Editing a nanobody against a DUF7768 domain

The target, a DUF7768 domain-containing protein: MKKVYICSPYRPTGQNPEAERKRNVEKAQTACRLAIDAGYLPLAPHLYFTQMLNDDELFERFLGMAYGSLWLDEADEMWVIGTELSDGMKQELEYARKKNIPVTMKKV

The starting nanobody: EVQLVESGGGQVETGGSLRLSCQASGSLSSILYVAWFRQRPGKEREFVATILIRNGFTTYGSSVKGRFTISRDNAKSTVYLQMNSLKPEDTAVYYCYAKEGASESWGQGTQVTVSS

Predicted starting complex, target first:
Amino acid sequence: MKKVYICSPYRPTGQNPEAERKRNVEKAQTACRLAIDAGYLPLAPHLYFTQMLNDDELFERFLGMAYGSLWLDEADEMWVIGTELSDGMKQELEYARKKNIPVTMKKV
Amino acid sequence: EVQLVESGGGQVETGGSLRLSCQASGSLSSILYVAWFRQRPGKEREFVATILIRNGFTTYGSSVKGRFTISRDNAKSTVYLQMNSLKPEDTAVYYCYAKEGASESWGQGTQVTVSS
């Protein structure tokens, strides 16, 4: 079974952060469902680690992203969700390209 | 417990560059991540940059992103912080930090002074 890393936004950037965060989580969940329906094992660290680590604290955000990169190392490919890349998504995409992990843009 | 020794600090003019080194007493392979922190005069210690040793994943503080680059050389058991386009606000004592399992290690610090 192929594993796919779900690269999508989590942190809000606008003036309504709780609503934006909720929409971001829902988008990531939809992408995970798309991966399941396509026969993939989805890896979505930003849905997981943000439950245990405070993403608003700089060092805890680093830990979440660092642990997420270890999950990315195990992925067969990456799906980038959406048209605008957050700072976190840019870091993950840069890392994936450096490691030659295939990247696909997906719309959900 | 790993011991860390920083070097490469000094005085430099605004716009200049310095490269800090953090040499570990043993192989980097036992270290989860190395980070640089700094303490500016009268301020609390703040995060600058970090590198995950296993895979090279890096993260930067917003005030240094695009100007500073963290890297590692496993053969020399050393982590570097390349500091470009230095500003007076970068004046600080820079500390190397390593996480090895449950253990944390700090270097003694190296002074960086950026003159205007």
């Amino acid at each position: 079974m192929k594993k796919v890393y779900i690269c999508s936004p989590y942190r809000p950037t606008g003036q309504n952060p709780e609503a934006e965060r909720k929409r971001n989580v829902e988008k990531a969940q939809t992408a995970c469902r798309l991966a399941i329906d396509a026969g993939y094992l989805p890896l979505a660290p930003h849905l997981y680690f943000t439950q245990m680590l405070n993403d608003d604290e700089l060092f805890e955000r680093f830990l979440g992203m660092a642990y997420g990169s270890l999950w990315l190392d195990e992925a067969d490919e990456m799906w980038v969700i959406g048209t605008e890349l957050s700072d976190g998504m840019k870091q993950e995409l840069e890392y994936a390209r450096k490691k030659n992990i295939p990247v696909t843009m997906k719309k959900v | 417990e790993v011991q860390l020794v920083e070097s490469g600090g000094g005085q430099v003019e605004t716009g200049g560059s310095l490269r800090l080194s953090c040499q570990a007493s043993g192989s980097l392979s036992s270290i989860l991540y190395v980070a640089w922190f700094r303490q500016r005069p009268g301020k609390e210690r703040e995060f600058v940059a970090t590198i995950l040793i296993r895979n090279g994943f890096t993260t930067y503080g917003s005030s240094v992103k695009g100007r500073f680059t963290i890297s590692r050389d496993n053969a020399k058991s050393t982590v570097y912080l390349q500091m470009n386009s230095l500003k007076p606000e970068d004046t600080a004592v820079y500390y190397c930090y390593a996480k090895e399992g449950a253990s944390e290690s700090w270097g003694q610090g190296t002074q960086v002074t950026v003159s205007s």

The site is a helical surface of the target. Phe59 and Phe62 sit in a hydrophobic stretch with Leu58, Leu63, Met65, Ala66 and Leu70, beside a more polar area around Ser69, Asp73, Gln91, Glu92 and Tyr95. The nanobody starts out meeting it with CDR1, CDR2 and the framework residues Phe37 and Phe47. Residues are numbered sequentially along each chain, not by an antibody scheme.

Every structure and outcome here is computed, and no affinity has been measured. Each variant carries one edit to the nanobody and is compared with the reference, the best design so far, which is initially the starting sequence.

1. Asparagine 55 to threonine, in CDR2. The asparagine's side chain hydrogen bonds to the target's Ser69, Asp73 and Tyr95, and its backbone to the target's Lys99. Predicted binding is unchanged, and the reference stays. The nanobody shifts, and the threonine rests against the target's Gln91, Glu92 and Tyr95 without those bonds. New contacts from the binder's Leu32 to the target's Ala66 and Leu70 may help offset the loss.

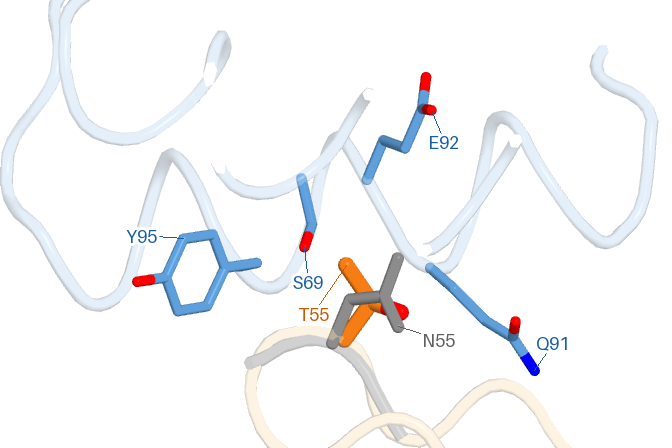
Asparagine 55 to threonine near the target's Ser69, Gln91, Glu92 and Tyr95, with the old binder laid onto the new pose, the old side chain gray, the new one orange and target residues blue. Dashes in these pictures mark polar contacts in a single prediction; the description keeps to bonds found in a majority of the models.

2. Tyrosine 33 to leucine, in CDR1. The tyrosine lies against the target's Phe59, Phe62 and Leu63. The edit makes no real difference to predicted binding and is not kept. Leucine only grazes the target's Phe59, Leu63 and Ala66, but the binder's Phe47 picks up Phe62 and its Tyr97 picks up Phe59, which may compensate.

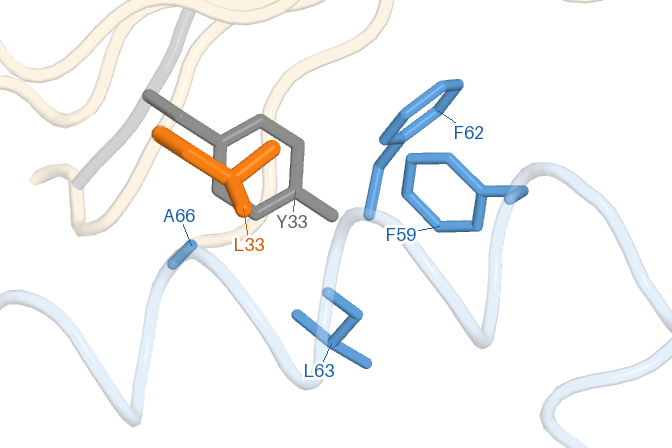
Tyrosine 33 to leucine, with the target's Phe59, Phe62, Leu63 and Ala66.

3. Phenylalanine 57 to threonine, in CDR2. The ring covers the target's Met65, Ala66, Ser69 and Tyr95. Predicted binding is weaker, so the phenylalanine stays. In a shifted pose, threonine makes only faint contact with the target's Phe62, Met65 and Gln91. A new salt bridge from the binder's Arg54 to the target's Asp73 apparently cannot replace the ring's broad surface.

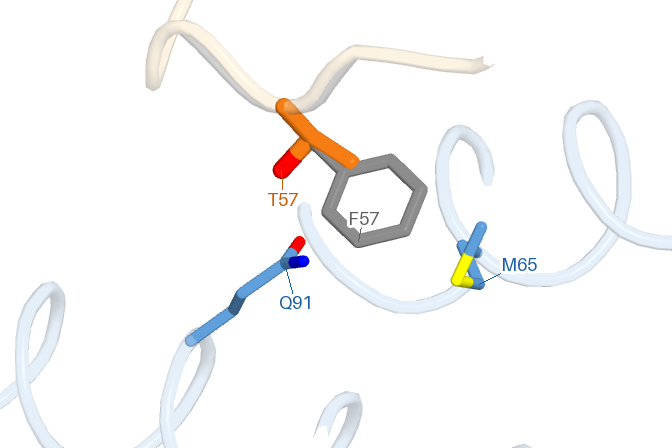
Phenylalanine 57 to threonine, with the target's Met65 and Gln91 and the old binder laid onto the new pose.

4. Tyrosine 33 to phenylalanine. This removes just the hydroxyl from the ring that meets the target's Phe59, Phe62 and Leu63. The edit is computed to be favorable, and the variant becomes the reference. The new ring contacts only Phe62, while the binder's Phe37 gains the target's Leu58, its Phe47 gains Phe62, and its Asn55 bonds to the backbone of Ser69. A hydroxyl is costly to bury without a partner, so a plain ring probably suits these oily surroundings better.

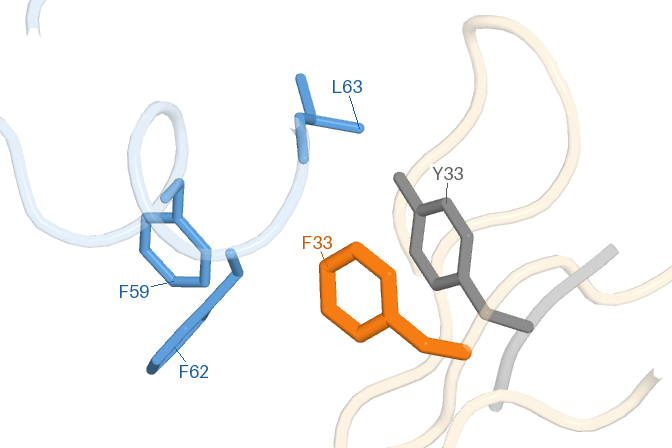
Tyrosine 33 to phenylalanine, with the target's Phe59, Phe62 and Leu63.

5. Phenylalanine 57 to tyrosine. In the new reference, this ring touches the target's Met65, Ser69, Gln91, Glu92 and Tyr95. Predicted binding holds level, and the reference stands. Tyrosine keeps Ser69, Glu92 and Tyr95, suggesting that this more polar area tolerates a hydroxyl without rewarding it.

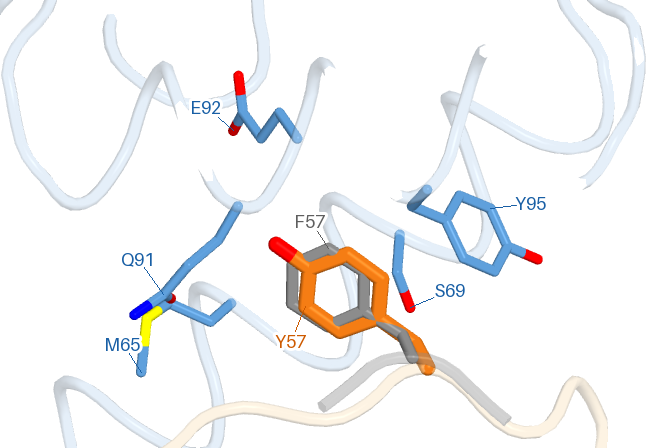
Phenylalanine 57 to tyrosine, with the target's Met65, Ser69, Gln91, Glu92 and Tyr95.

6. Phenylalanine 57 to aspartate. The same ring, spanning the target's Met65, Ser69, Gln91, Glu92 and Tyr95, gives way to a short acid. The result is a predicted loss, and the edit is dropped. Aspartate reaches only Gln91, and the binder's Asn55 loses its hydrogen bonds to Ser69. The missing ring is the likely cause, and a negative charge near the target's Glu92 may add to the cost.

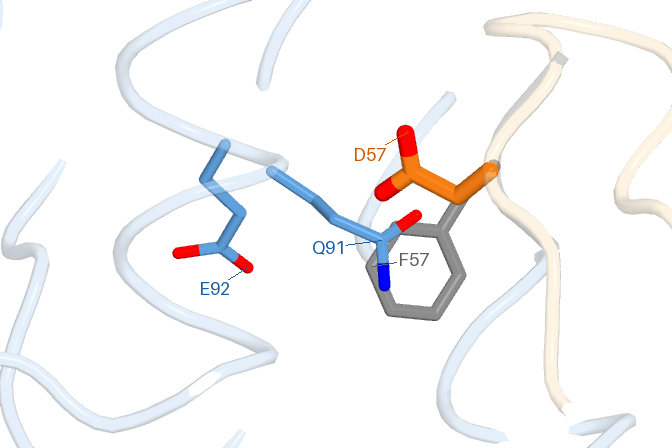
Phenylalanine 57 to aspartate, with the target's Gln91 and Glu92 and the old binder laid onto the new pose.

7. Arginine 54 to serine, in CDR2. The arginine leans on the target's Leu70. This is predicted to impair binding, so arginine remains. Serine hardly reaches Leu70, and the neighboring Asn55 loses its bond to the backbone of the target's Ser69. Arginine's long stem probably supplies nonpolar contact that helps seat the loop.

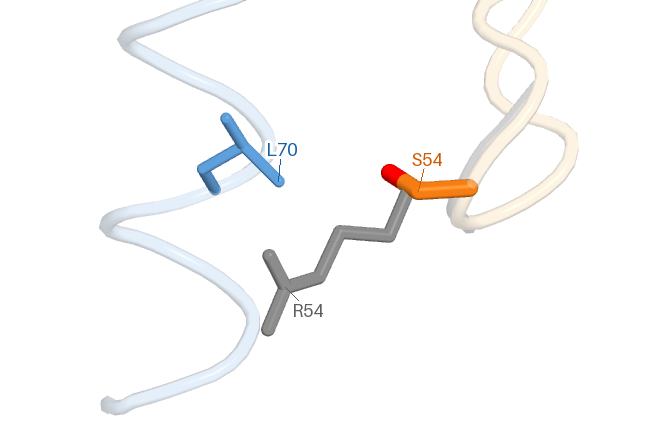
Arginine 54 to serine, with the target's Leu70.

8. Tyrosine 97 to tryptophan, at the base of CDR3. The tyrosine sits against the target's Phe59. Predicted binding is reduced, and the variant is set aside. Tryptophan still meets Phe59, but the binder's Phe37 loses the target's Leu58 and its Asn55 loses the backbone bond to Ser69. The larger ring may nudge the rest of the interface out of place.

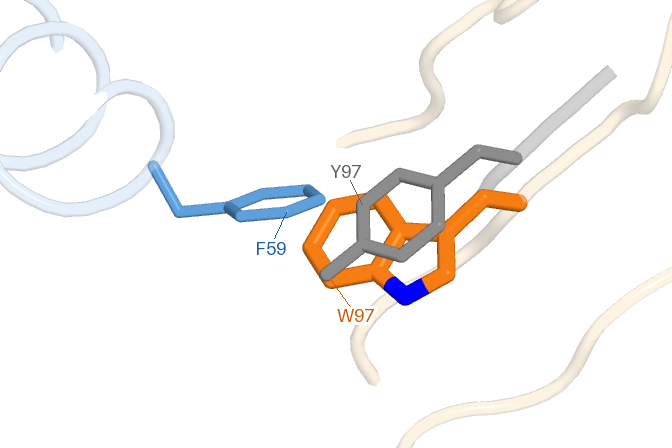
Tyrosine 97 to tryptophan, with the target's Phe59.

9. Tyrosine 97 to aspartate. A carboxylate replaces the ring that meets the target's Phe59. The edit is computed to be unfavorable and is not carried forward. Aspartate just brushes Phe59, and a small charged group is presumably a poor partner for that nonpolar ring.

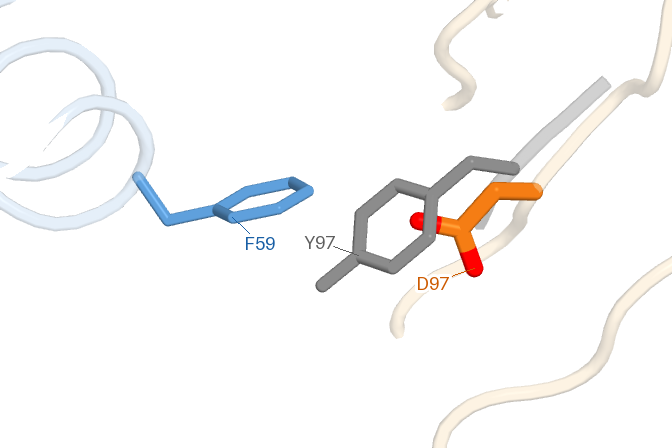
Tyrosine 97 to aspartate, with the target's Phe59.

10. Leucine 32 to arginine, in CDR1. The leucine has only a glancing contact with the target's Leu63. Predicted binding is weaker, and leucine is retained. Arginine skims the target's Tyr67, while the binder's Phe57 and Thr59 both lose the target's Gln91. Position 32 touches so little either way that the contacts offer no clear explanation.

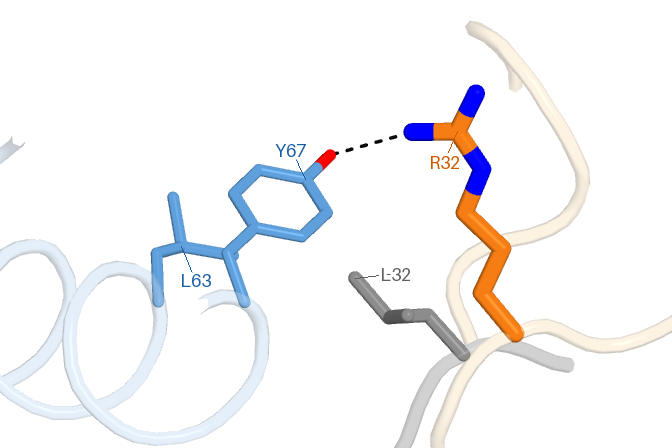
Leucine 32 to arginine, with the target's Leu63 and Tyr67.

11. Threonine 50 to leucine, in CDR2. The threonine touches the target's Phe62. Predicted binding is improved, making this variant the reference, with both Phe33 and Leu50. Leucine keeps the contact, and the binder's Phe37 now reaches Phe62 too. A larger, wholly nonpolar side chain likely fills the space around that ring better than threonine does.

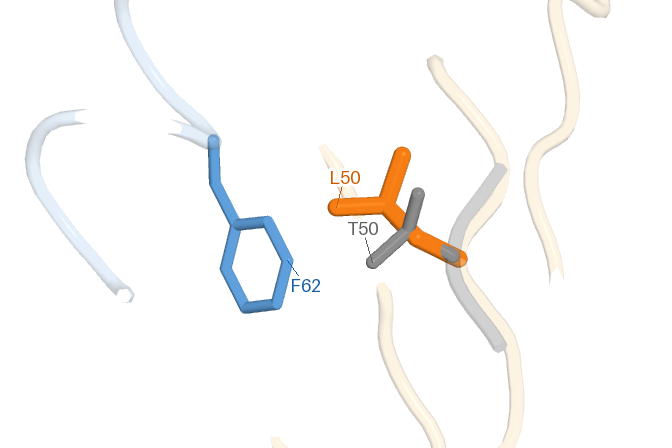
Threonine 50 to leucine, with the target's Phe62.

12. Phenylalanine 33 to lysine. The binder's ring rests on the target's Phe62. The predicted loss is large, and the reference is kept. The complex cannot be modelled with confidence, so there are no reliable contacts to read. A plausible cause is the cost of placing a charge among the target's hydrophobic side chains.

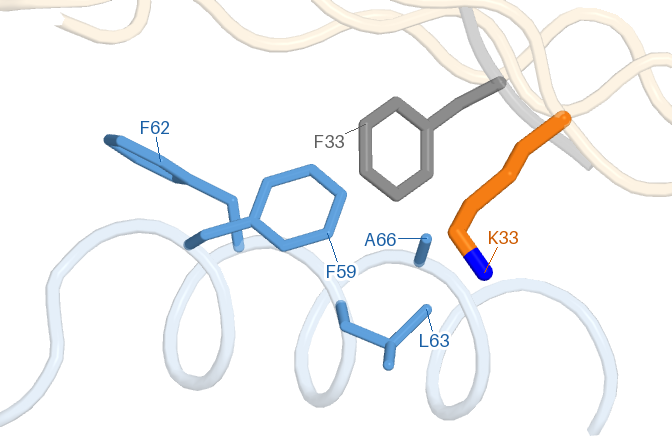
Phenylalanine 33 to lysine, with the target's Phe59, Phe62, Leu63 and Ala66.

13. Phenylalanine 33 to leucine. The ring against the target's Phe62 is exchanged for a branched hydrocarbon. Predicted binding is reduced, so Phe33 stays. Leucine lightly touches the target's Phe59 and Leu63, and the binder's Phe37 loses Leu58 and Phe62. This fits the earlier tie between leucine and tyrosine: one seems to lack the ring's reach, and the other to pay for its hydroxyl.

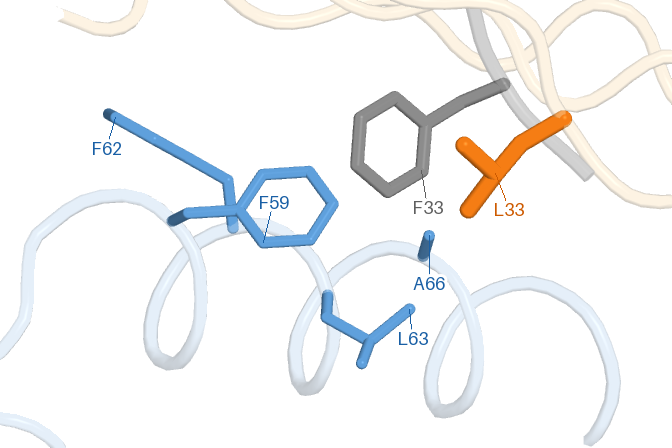
Phenylalanine 33 to leucine, with the target's Phe59, Phe62, Leu63 and Ala66.

14. Asparagine 55 to glutamine. The asparagine hydrogen bonds to the target's Ser69 (side chain and backbone), Asp73, Tyr95 and Lys99. The edit brings a predicted gain and joins Phe33 and Leu50 in the reference. Glutamine keeps the bonds to Ser69 and Asp73 and lies against Tyr95, though its bonds to Tyr95 and Lys99 are gone. The binder's Phe57 gains the target's Leu72, and its Thr58 backbone bonds to Gln91. The extra carbon may let the loop settle more comfortably while the amide holds its main partners.

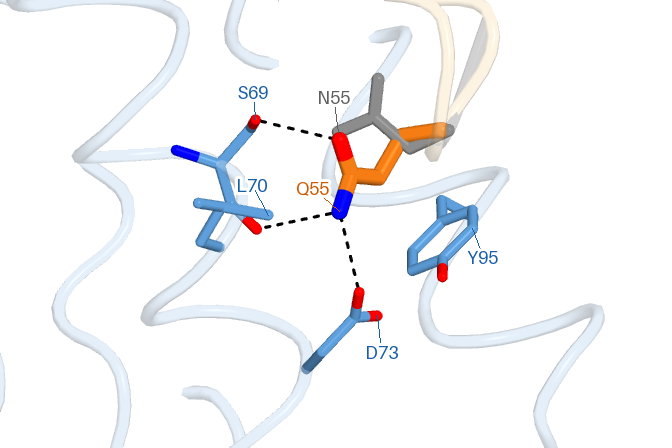
Asparagine 55 to glutamine, with the target's Ser69, Leu70, Asp73 and Tyr95 and the old binder laid onto the new pose.

15. Tyrosine 97 to alanine. The side chain that meets the target's Phe59 shrinks to a methyl group. Predicted binding is much weaker, and tyrosine remains. Alanine scarcely contacts Phe59, and although the binder's Phe33 and Glu104 now touch it, they apparently cannot stand in. With tryptophan and aspartate also unfavorable, the position seems to need a ring of about tyrosine's size.

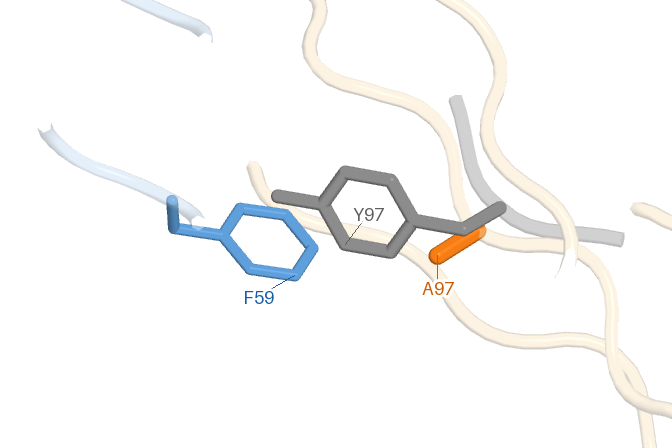
Tyrosine 97 to alanine, with the target's Phe59.

16. Phenylalanine 57 to serine. The ring now spans the target's Ser69, Leu72, Gln91, Glu92 and Tyr95. The edit is computed to be strongly unfavorable and is discarded. Serine touches only Gln91, and the binder's Gln55 loses its hydrogen bonds to Ser69 and Asp73. As the threonine and aspartate variants also suggest, the ring probably both covers the target and steadies residue 55.

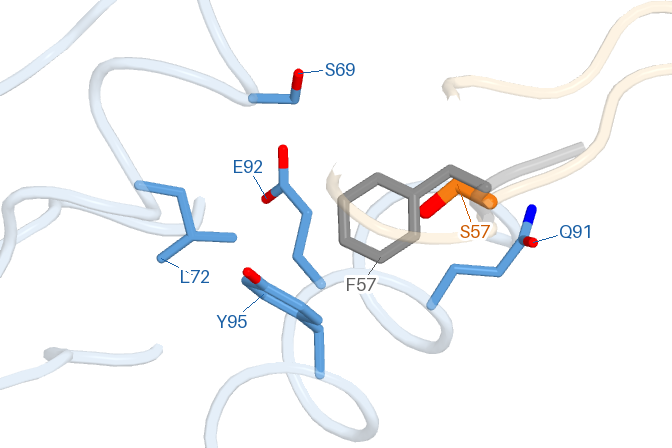
Phenylalanine 57 to serine, with the target's Ser69, Leu72, Gln91, Glu92 and Tyr95.

The best design is variant 14, which combines tyrosine 33 to phenylalanine, threonine 50 to leucine and asparagine 55 to glutamine. Its predicted binding is much stronger than that of the starting nanobody, and its interface is modelled with confidence.

Its sequence: EVQLVESGGGQVETGGSLRLSCQASGSLSSILFVAWFRQRPGKEREFVALILIRQGFTTYGSSVKGRFTISRDNAKSTVYLQMNSLKPEDTAVYYCYAKEGASESWGQGTQVTVSS

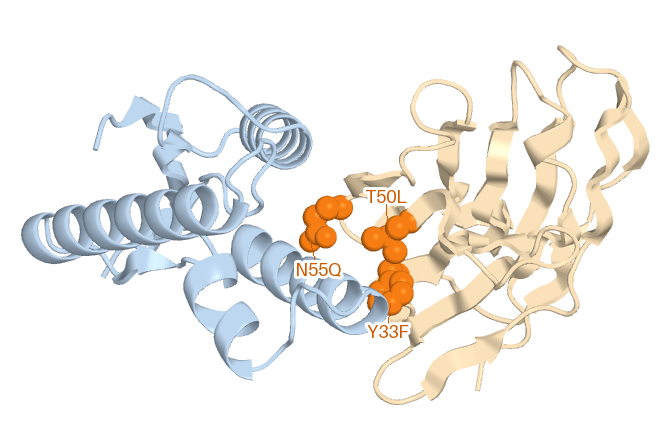
The whole final complex, with the target pale blue, the binder pale orange and the side chains that differ from the start as orange spheres.

Against this target, the predictions favor a nonpolar cover for Phe59 and Phe62. On the binder, that means phenylalanine at 33 and leucine at 50 against Phe62, and tyrosine at 97 against Phe59. The framework's Phe37, Phe47 and Trp106 complete this cover in the final model, though none was varied.

On the more polar side, the predictions favor an aromatic ring at binder position 57, either phenylalanine or tyrosine, lying across the target's Ser69, Glu92 and Tyr95. Glutamine is preferred at 55, where it bonds to the target's Ser69 and Asp73, and arginine's long side chain at 54, where it reaches Leu70.

The predictions argue against charge at binder positions 32, 33, 57 and 97, against small side chains at 54, 57 and 97, and against enlarging 97 to tryptophan. The largest predicted losses come from putting lysine at 33 or stripping the ring from 57 or 97.